# Minibinder against a 30S ribosomal protein S5 alanine N-acetyltransferase

Target, from a Candidatus Melainabacteria bacterium (possibly one domain of the protein): MPGENDVDEVVDYYVRNREHIANSQALMPESFYTAMHWSDRLVKNVDAYQRDEALNLFAYLRKGEHGYGKRVIATVNFTSILRRAAQFCYLGYSLDKDQQGQGYMTEAVAVAIDFAFQEMNVHRIMANYVPHNLKSAGVLSRLGFVVEGYARDYLCLNGKWQDHILTSRTNSNWRQS

Starting binder: SRERAIEISDEYEREWLKAREEYKDKSNEELLRKVLELQKEYLDMLTEEEFGVPPNKGGGASA

Backbone model:
Amino acid sequence: MPGENDVDEVVDYYVRNREHIANSQALMPESFYTAMHWSDRLVKNVDAYQRDEALNLFAYLRKGEHGYGKRVIATVNFTSILRRAAQFCYLGYSLDKDQQGQGYMTEAVAVAIDFAFQEMNVHRIMANYVPHNLKSAGVLSRLGFVVEGYARDYLCLNGKWQDHILTSRTNSNWRQS
Amino acid sequence: SRERAIEISDEYEREWLKAREEYKDKSNEELLRKVLELQKEYLDMLTEEEFGVPPNKGGGASA
């Protein structure tokens, strides 16, 4: 459930990591980095989940290491959830630049995939990544994603058309219903 | 070290760009095969650098 403090922590995450994730996302207007934008977006995220269209998660790091109550350190997003014959969605994720190399991304995405498979009964998750992103290659490999192809000029990220390596993972426990 | 990990990643990116240009008239499958080969090589280097574990594995699985 989003609250006023959650909005601030999400804005802080994107501001802190603006340069870090710029090449992995669409070109964003300045309004993206505001509390006004995110207070609206978080409400829309809840609506999208209720409509079975997306699941947009934030991972928090609790106290101990920072002395704060909690801080957003990662995003994990399942988008374009389609049912009927498709039963698939797309996975995107990002990690705080200061939390690299500690296994947090793999752990956070693993928990999120379990939820998408077990609770949402998604059959197939596609995770496509830019070829120069060696860390994503490692994360997806460790999470059991299988490479399916190479797509030239697949998405426009930060103003440039970028190739992507296409991967997927399927839910062996998918339930017909 | 973190400086060495950055060097490995930068070297990989240069090698990927070379491969992309070299394979511009090849099929996507041919390019994919080359890029995955490069990624395997440099991921093994990063794993050893960041975790101190040699990349020598019998199964070929990413560790």

All structures and binding outcomes here are computed, not measured.

## Helices 1 and 3

In trial 1, what Trp16Tyr does, basically, is boost predicted binding. On helix 1, tyrosine rests against the target's Pro131 and His132 and hydrogen-bonds to Tyr150, just as tryptophan does. The binder's Lys24 also gains a backbone hydrogen bond to the target's Arg152, so the smaller ring may let this region settle better. The mutation is carried forward.

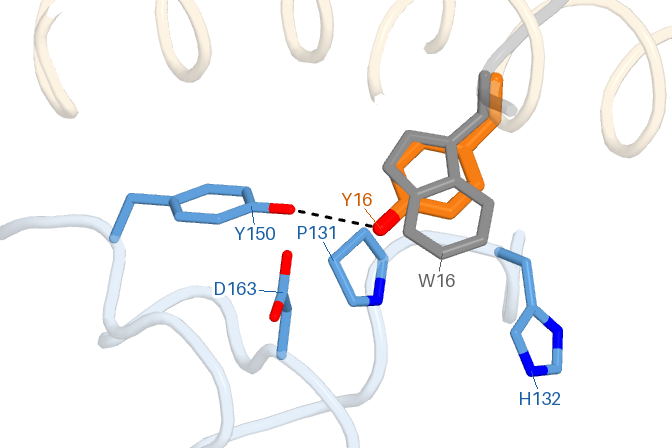
Trp16Tyr, with the old side chain in gray, the new one in orange, and the target's Pro131, His132, Tyr150 and Asp163 in blue. In every panel, a dashed line is a polar contact in that particular model; a bond that most other predictions lack is treated as absent in the text.

In trial 2, Gly52Tyr/Pro54Ile is expected to improve binding. Neither original residue has a lasting contact with the target. In the shifted pose, Tyr52 on helix 3 lies against the target's Gly101 and Gly103, and its backbone hydrogen-bonds to Gly101 and Lys135. Glycines leave room for a flat ring to approach the main chain. Ile54, in the following loop, meets the target's Leu134 and Lys135, and the binder's Phe51 gains contact with Lys135 and Gly138. Both mutations join the running best, with their separate shares unknown.

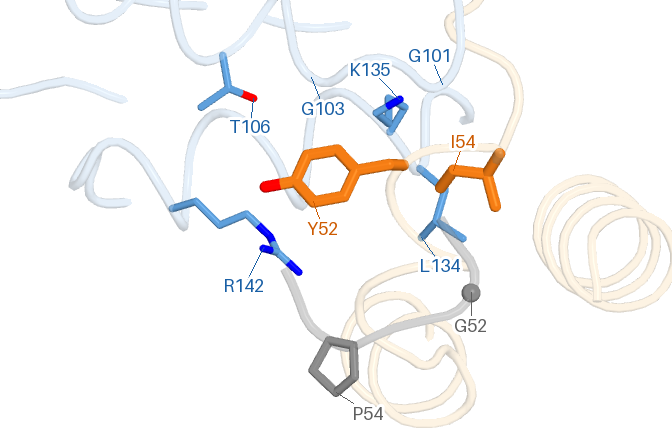
Gly52Tyr/Pro54Ile near the target's Gly101, Gly103, Leu134 and Lys135, with the old binder overlaid on the new pose.

According to the prediction for trial 3, Ser9Asn makes the binder much worse at holding the target. Either residue at this helix 1 position only grazes the target's Leu134, so local contacts do not explain the drop. Farther away, the binder's Phe51 and Gln39 lose the contacts gained in trial 2. The mutation is discarded.

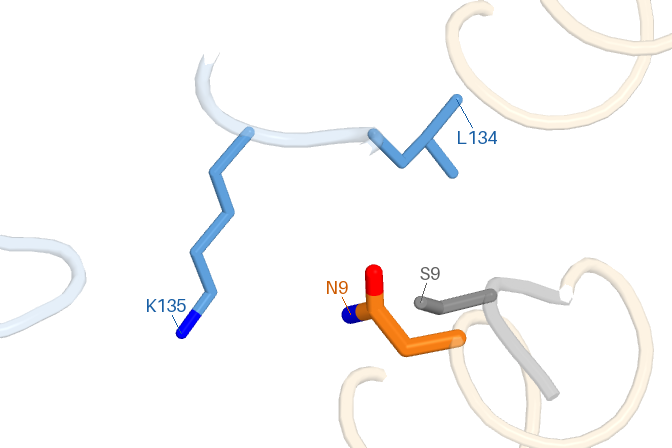
Ser9Asn beside the target's Leu134 and Lys135.

In trial 4, Arg20Glu/Phe51Trp/Gly58Ala reduces predicted binding and is set aside. Arg20 on helix 1 forms a salt bridge with the target's Asp163, despite lying near the positive Arg152. Glutamate replaces that bridge with a pairing of like charges, a plausible cost that this trial does not isolate. Trp51 keeps phenylalanine's contacts with the target's Lys135, Gly138, Val139 and Arg142, while loop position 58 stays marginal.

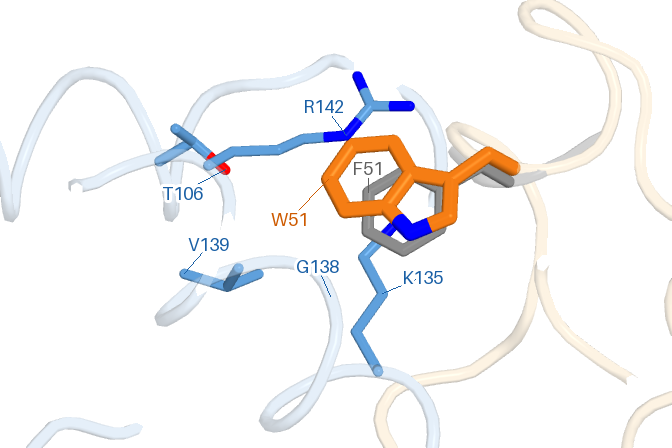
Phe51Trp with the target's Thr106, Lys135, Gly138, Val139 and Arg142.

In trial 5, Tyr16Trp/Tyr42Phe/Asn56Ser is expected to weaken binding sharply. Restoring tryptophan undoes trial 1, and the bond from the binder's Lys24 to the target's Arg152 disappears again. Position 42 on helix 2 only brushes the target's Leu134 either way, while the shorter Ser56 loses asparagine's contact with Lys135. The binder also repositions, and the loss cannot be assigned to one mutation. None is kept.

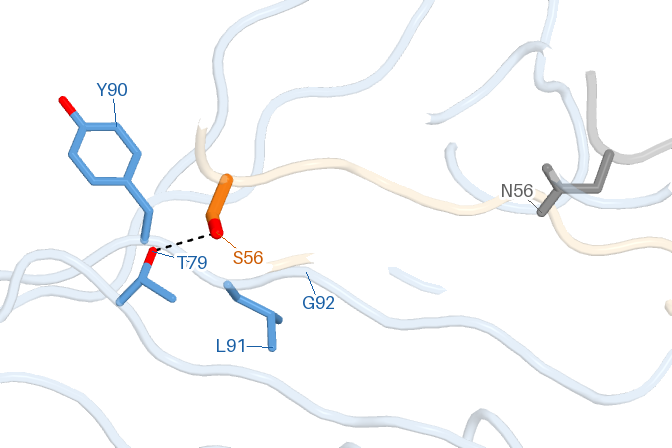
Asn56Ser with the target's Thr79, Tyr90, Leu91 and Gly92, the old binder overlaid on the new pose.

## The target's Lys135 helix and Tyr150 patch

According to the prediction for trial 6, Phe51Leu/Pro55Leu leaves the binder worse at holding the target. Phe51 covers the target helix from Lys135 to Arg142, whereas leucine hardly reaches it. Loop position 55 is peripheral with either residue. Losing the broad ring is the likelier cause, and the pair is dropped.

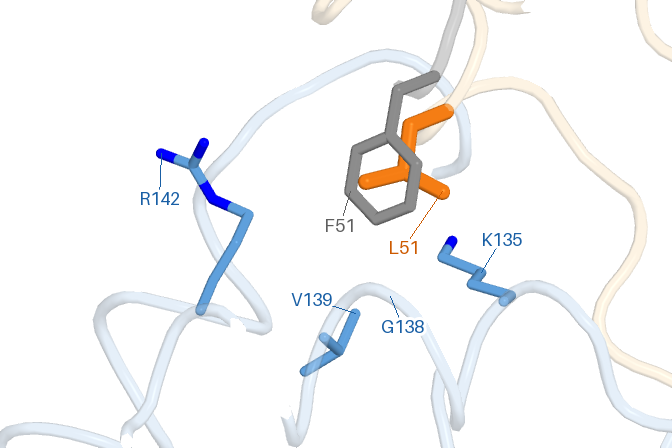
Phe51Leu facing the target's Lys135, Gly138, Val139 and Arg142.

In trial 7, what Glu48Arg does is greatly reduce predicted binding. Glu48 on helix 3 forms a salt bridge with the target's Arg142, while arginine finds no stable partner. The nearby Phe51 also loses contact with the target's Lys135 and Gly138, suggesting that the charge pair helps seat this helix. Glutamate stays.

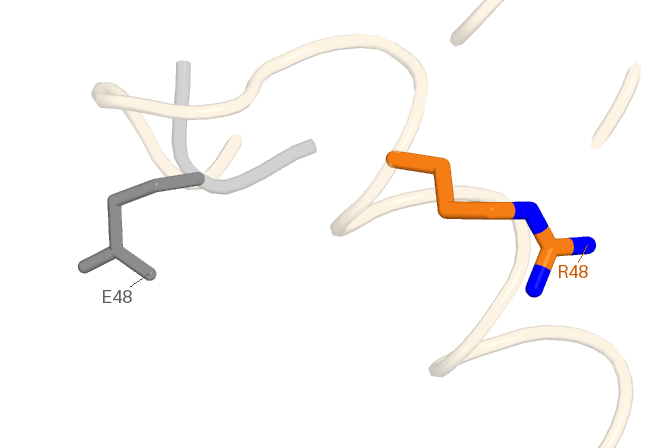
Glu48Arg, with the old binder overlaid on the new pose and no target residue near enough to draw.

In trial 8, Tyr16Phe is expected to leave binding about as it is. Removing the hydroxyl eliminates the hydrogen bond to the target's Tyr150, but the ring still sits against Pro131 and His132. Ring fit therefore seems to matter more than that bond, which tryptophan also makes. The running best keeps tyrosine.

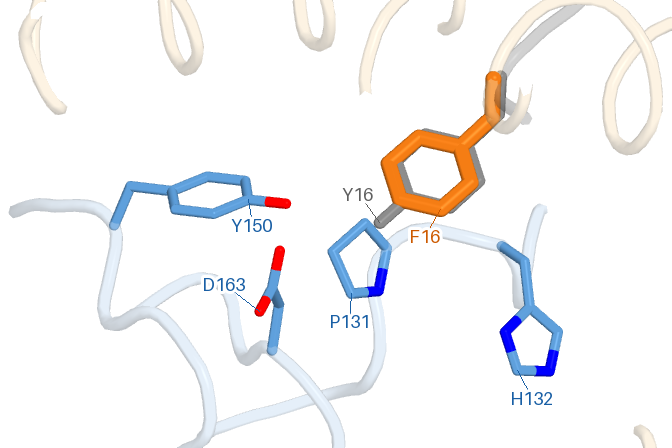
Tyr16Phe with the target's Pro131, His132, Tyr150 and Asp163.

According to the prediction for trial 9, Tyr52Gly/Val53Met/Ile54Ala loosens the binder's hold on the target. Tyr52's contacts around the target's Gly101 vanish, as do Ile54's with Leu134 and Lys135, and Met53 loses valine's faint touch on Gly101. The binder moves, and its Phe51 comes away from the target's Gly138 and Val139. This mirrors trial 2 and suggests that bulk at 52, 54 or both anchors the region. The mutations are not retained.

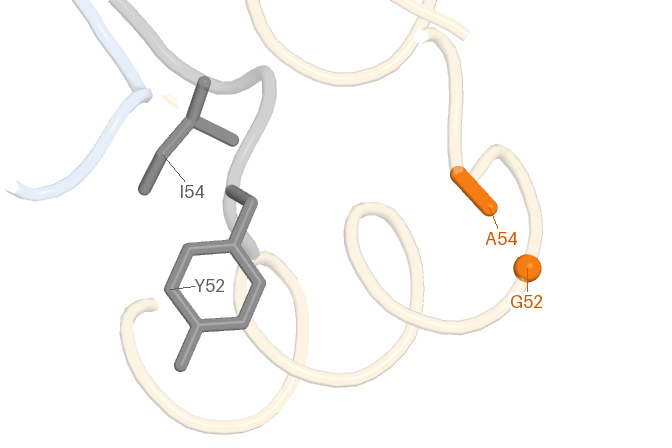
Tyr52Gly/Ile54Ala, with the old binder overlaid on the new pose and no target residue within drawing range.

In trial 10, Leu31Tyr cuts predicted binding steeply. Both residues contact the target's Tyr150 from helix 2, but with tyrosine the binder sits differently. Its Tyr16 loses the hydrogen bond to Tyr150, and its Glu13 leaves the target's His132. The larger ring may crowd this spot and displace helix 1, so leucine remains.

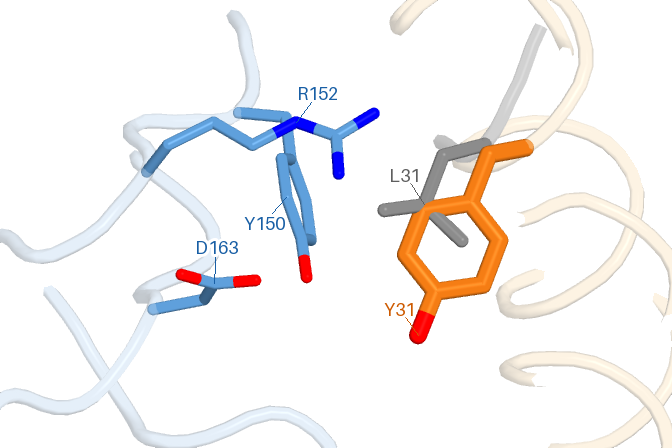
Leu31Tyr near the target's Tyr150, Arg152 and Asp163.

In trial 11, Phe51Thr is expected to weaken binding. The short, polar threonine only skims the target's Lys135 and Arg142 and misses Gly138 and Val139. The binder's Leu43 also loses contact with that helix. This single mutation supports the reading of trial 6, that the surface needs a broad hydrophobic side chain. Phenylalanine is retained.

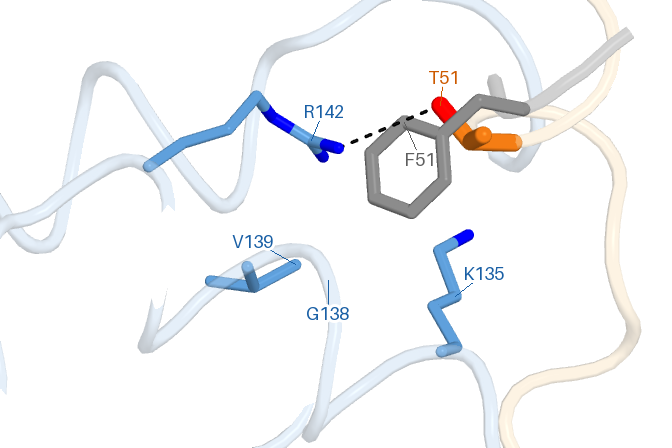
Phe51Thr facing the target's Lys135, Gly138, Val139 and Arg142.

## The C-terminal loop and helix 2

According to the prediction for trial 12, Tyr12Ser/Lys57Leu/Gly58Leu makes the binder worse at holding the target. On helix 1, Ser12 still touches the target's Leu134 but gives up tyrosine's contact with His132 and its hydrogen bond to the Pro131 backbone. In the loop, Leu57 stays against the target's Asn133 but loses a backbone bond to Ser24, while Leu58 gains contact with Ser24, Gln25 and Tyr93. The added packing apparently fails to offset the losses, and the set is discarded.

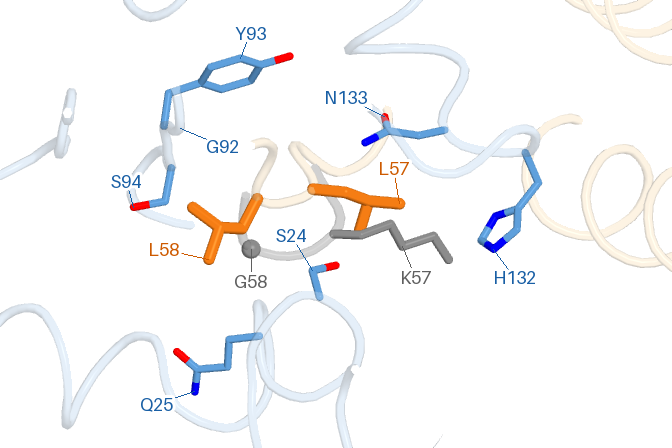
Lys57Leu/Gly58Leu near the target's Ser24, Gln25, Tyr93 and Asn133, with the old binder overlaid on the new pose.

In trial 13, the net effect of Leu31Phe/Asn56His/Gly60Tyr is to reduce predicted binding. His56 extends asparagine's contact with the target's Lys135 to Leu95, Gln100 and Met105. Tyr60 leans on the target's Gly92 and Tyr93 but loses glycine's main-chain hydrogen bond to Tyr93. Phe31 still meets the target's Tyr150, yet the binder's Arg20 and Tyr23 lose contacts with Asp163 and Arg152, respectively. That recalls the helix 1 disturbance in trial 10, though no cause is isolated. The running best is unchanged.

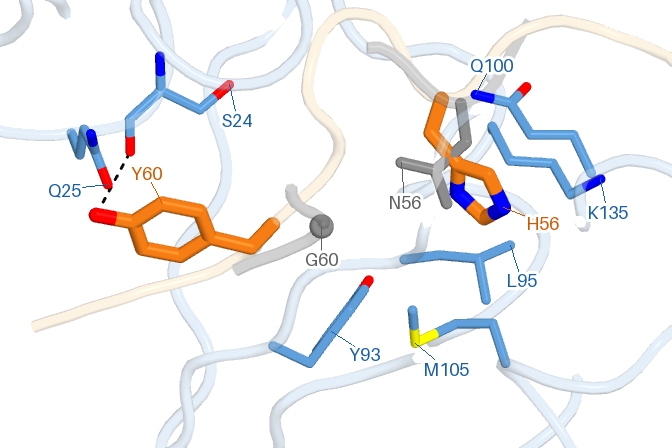
Asn56His/Gly60Tyr among the target's Tyr93, Leu95, Gln100, Met105 and Lys135.

In trial 14, Gln39Glu/Tyr52Leu/Lys57Asn is expected to weaken binding. On helix 2, Glu39 keeps the hydrogen bond to the target's Tyr129 but loses the one to the Pro131 backbone, probably because a carboxylate cannot donate as an amide does. Leu52 preserves the backbone bonds but no longer reaches the target's Gly103. Asn57 trades contact with the target's Asn133 for His20. Any of these could contribute, and none is carried forward.

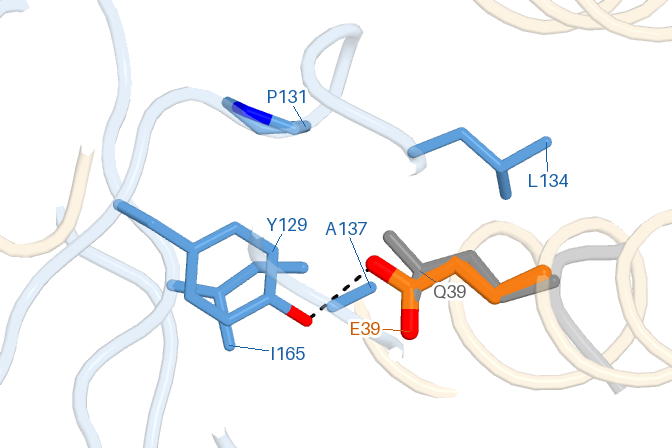
Gln39Glu with the target's Tyr129, Pro131, Leu134, Ala137 and Ile165.

According to the prediction for trial 15, Ser9Asn/Tyr42Phe/Val53Met makes the binder better at holding the target. Before and after, positions 9 and 42 only graze the target's Leu134, and position 53 only grazes Gly101. Elsewhere, the binder's Asn56 gains a hydrogen bond to the target's Asp96 backbone and the Gly58 backbone gains one to His20, while some packing is lost. Direct contacts do not explain the gain. Each mutation has appeared in an unfavorable trial, Ser9Asn on its own, so context seems to matter. This combination becomes the running best.

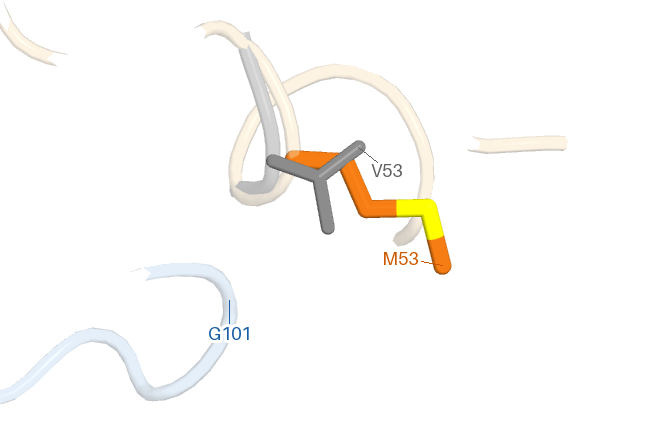
Val53Met beside the target's Gly101.

In trial 16, what Ala61Leu does is lower predicted binding. Near the end of the loop, Ala61 nestles against the target's Tyr93 and Ala127 and forms a main-chain hydrogen bond with Tyr93. Leucine loses these and contacts Tyr90 and Leu155 instead, while the binder's Asn56 changes partners. The original site seems too tight for leucine, and alanine stays.

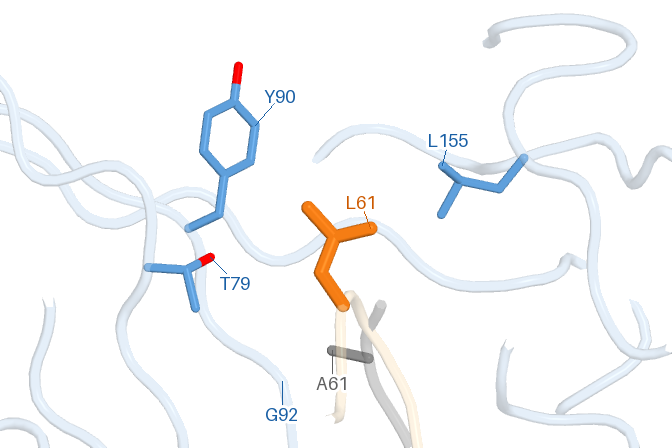
Ala61Leu with the target's Thr79, Tyr90, Gly92 and Leu155, the old binder overlaid on the new pose.

In trial 17, Ile54Gln is expected to weaken binding greatly. Isoleucine lies along the target's Lys135 and hydrogen-bonds to it through the backbone, whereas glutamine makes no lasting contact. The pose changes, and the binder's Phe51 and Tyr52 lose part of their packing. A branched hydrophobic group probably suits lysine's aliphatic stem and steadies these neighbors. Isoleucine is kept.

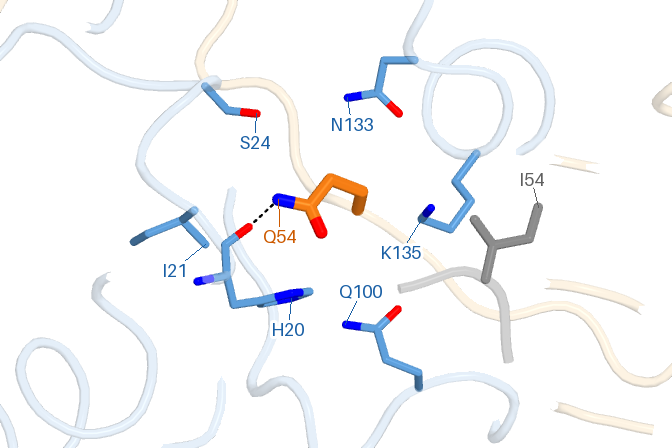
Ile54Gln with the target's His20, Ser24, Gln100, Asn133 and Lys135, the old binder overlaid on the new pose.

According to the prediction for trial 18, Leu31Phe/Leu32Pro/Leu36Lys leaves the binder far worse at holding the target. On helix 2, Leu32 spans the target's Val147, Gly149, Tyr150 and Ile165, but proline reaches only Tyr150 and may distort the helix. The charged Lys36 loses leucine's contact with Val147. Phe31 stays against Tyr150, while the binder's Arg20 loses its salt bridge to the target's Asp163. Together the mutations appear to break up a hydrophobic patch, and they are discarded.

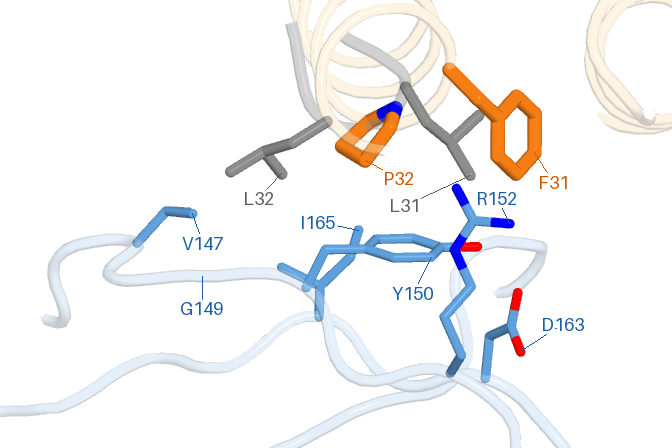
Leu31Phe/Leu32Pro with the target's Val147, Gly149, Tyr150, Arg152, Asp163 and Ile165.

## The whole interface

The best design comes from trial 15 and carries Ser9Asn/Trp16Tyr/Tyr42Phe/Gly52Tyr/Val53Met/Pro54Ile. It is predicted to bind far better than the starting binder, and its interface is modelled with confidence.

Final binder: SRERAIEINDEYEREYLKAREEYKDKSNEELLRKVLELQKEFLDMLTEEEFYMIPNKGGGASA

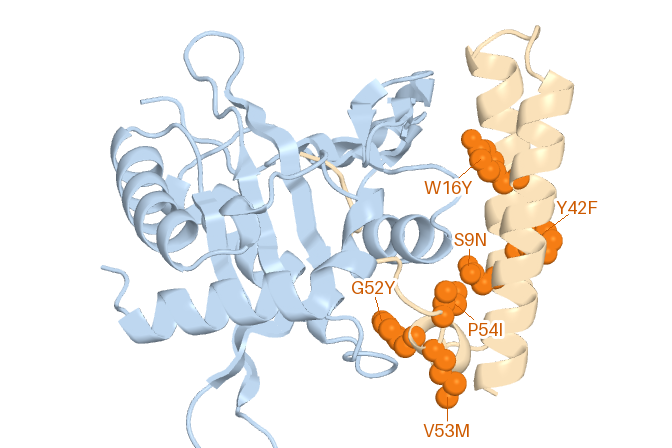
The final complex, with the target in pale blue, the binder in pale orange and the mutated side chains as orange spheres.

Along the target's Lys135 helix, the predictions favor an acidic binder residue at 48 to pair with Arg142, a broad ring at 51 and a branched hydrophobic residue at 54. These three positions are each supported by a single mutation. Tyrosine at 52 extends the contact over the target's Gly101 and Gly103.

Around the target's Pro131 and Tyr150, they favor tyrosine or phenylalanine at binder position 16 and leucine at 31. Combined mutations suggest, less firmly, keeping the binder's Tyr12 and Gln39 as donors to the Pro131 backbone, Arg20 opposite Asp163, and Leu32 and Leu36 against the Val147 patch. The C-terminal loop holds on largely through backbone hydrogen bonds, with alanine favored at 61 and, more tentatively, glycine at 58 and 60.

The predictions disfavor reversing the charges in salt bridges, putting small or polar residues at 51 or 54, and adding bulk at 31 or 61. Positions 9, 42 and 53 hardly contact the target and are best judged in combination.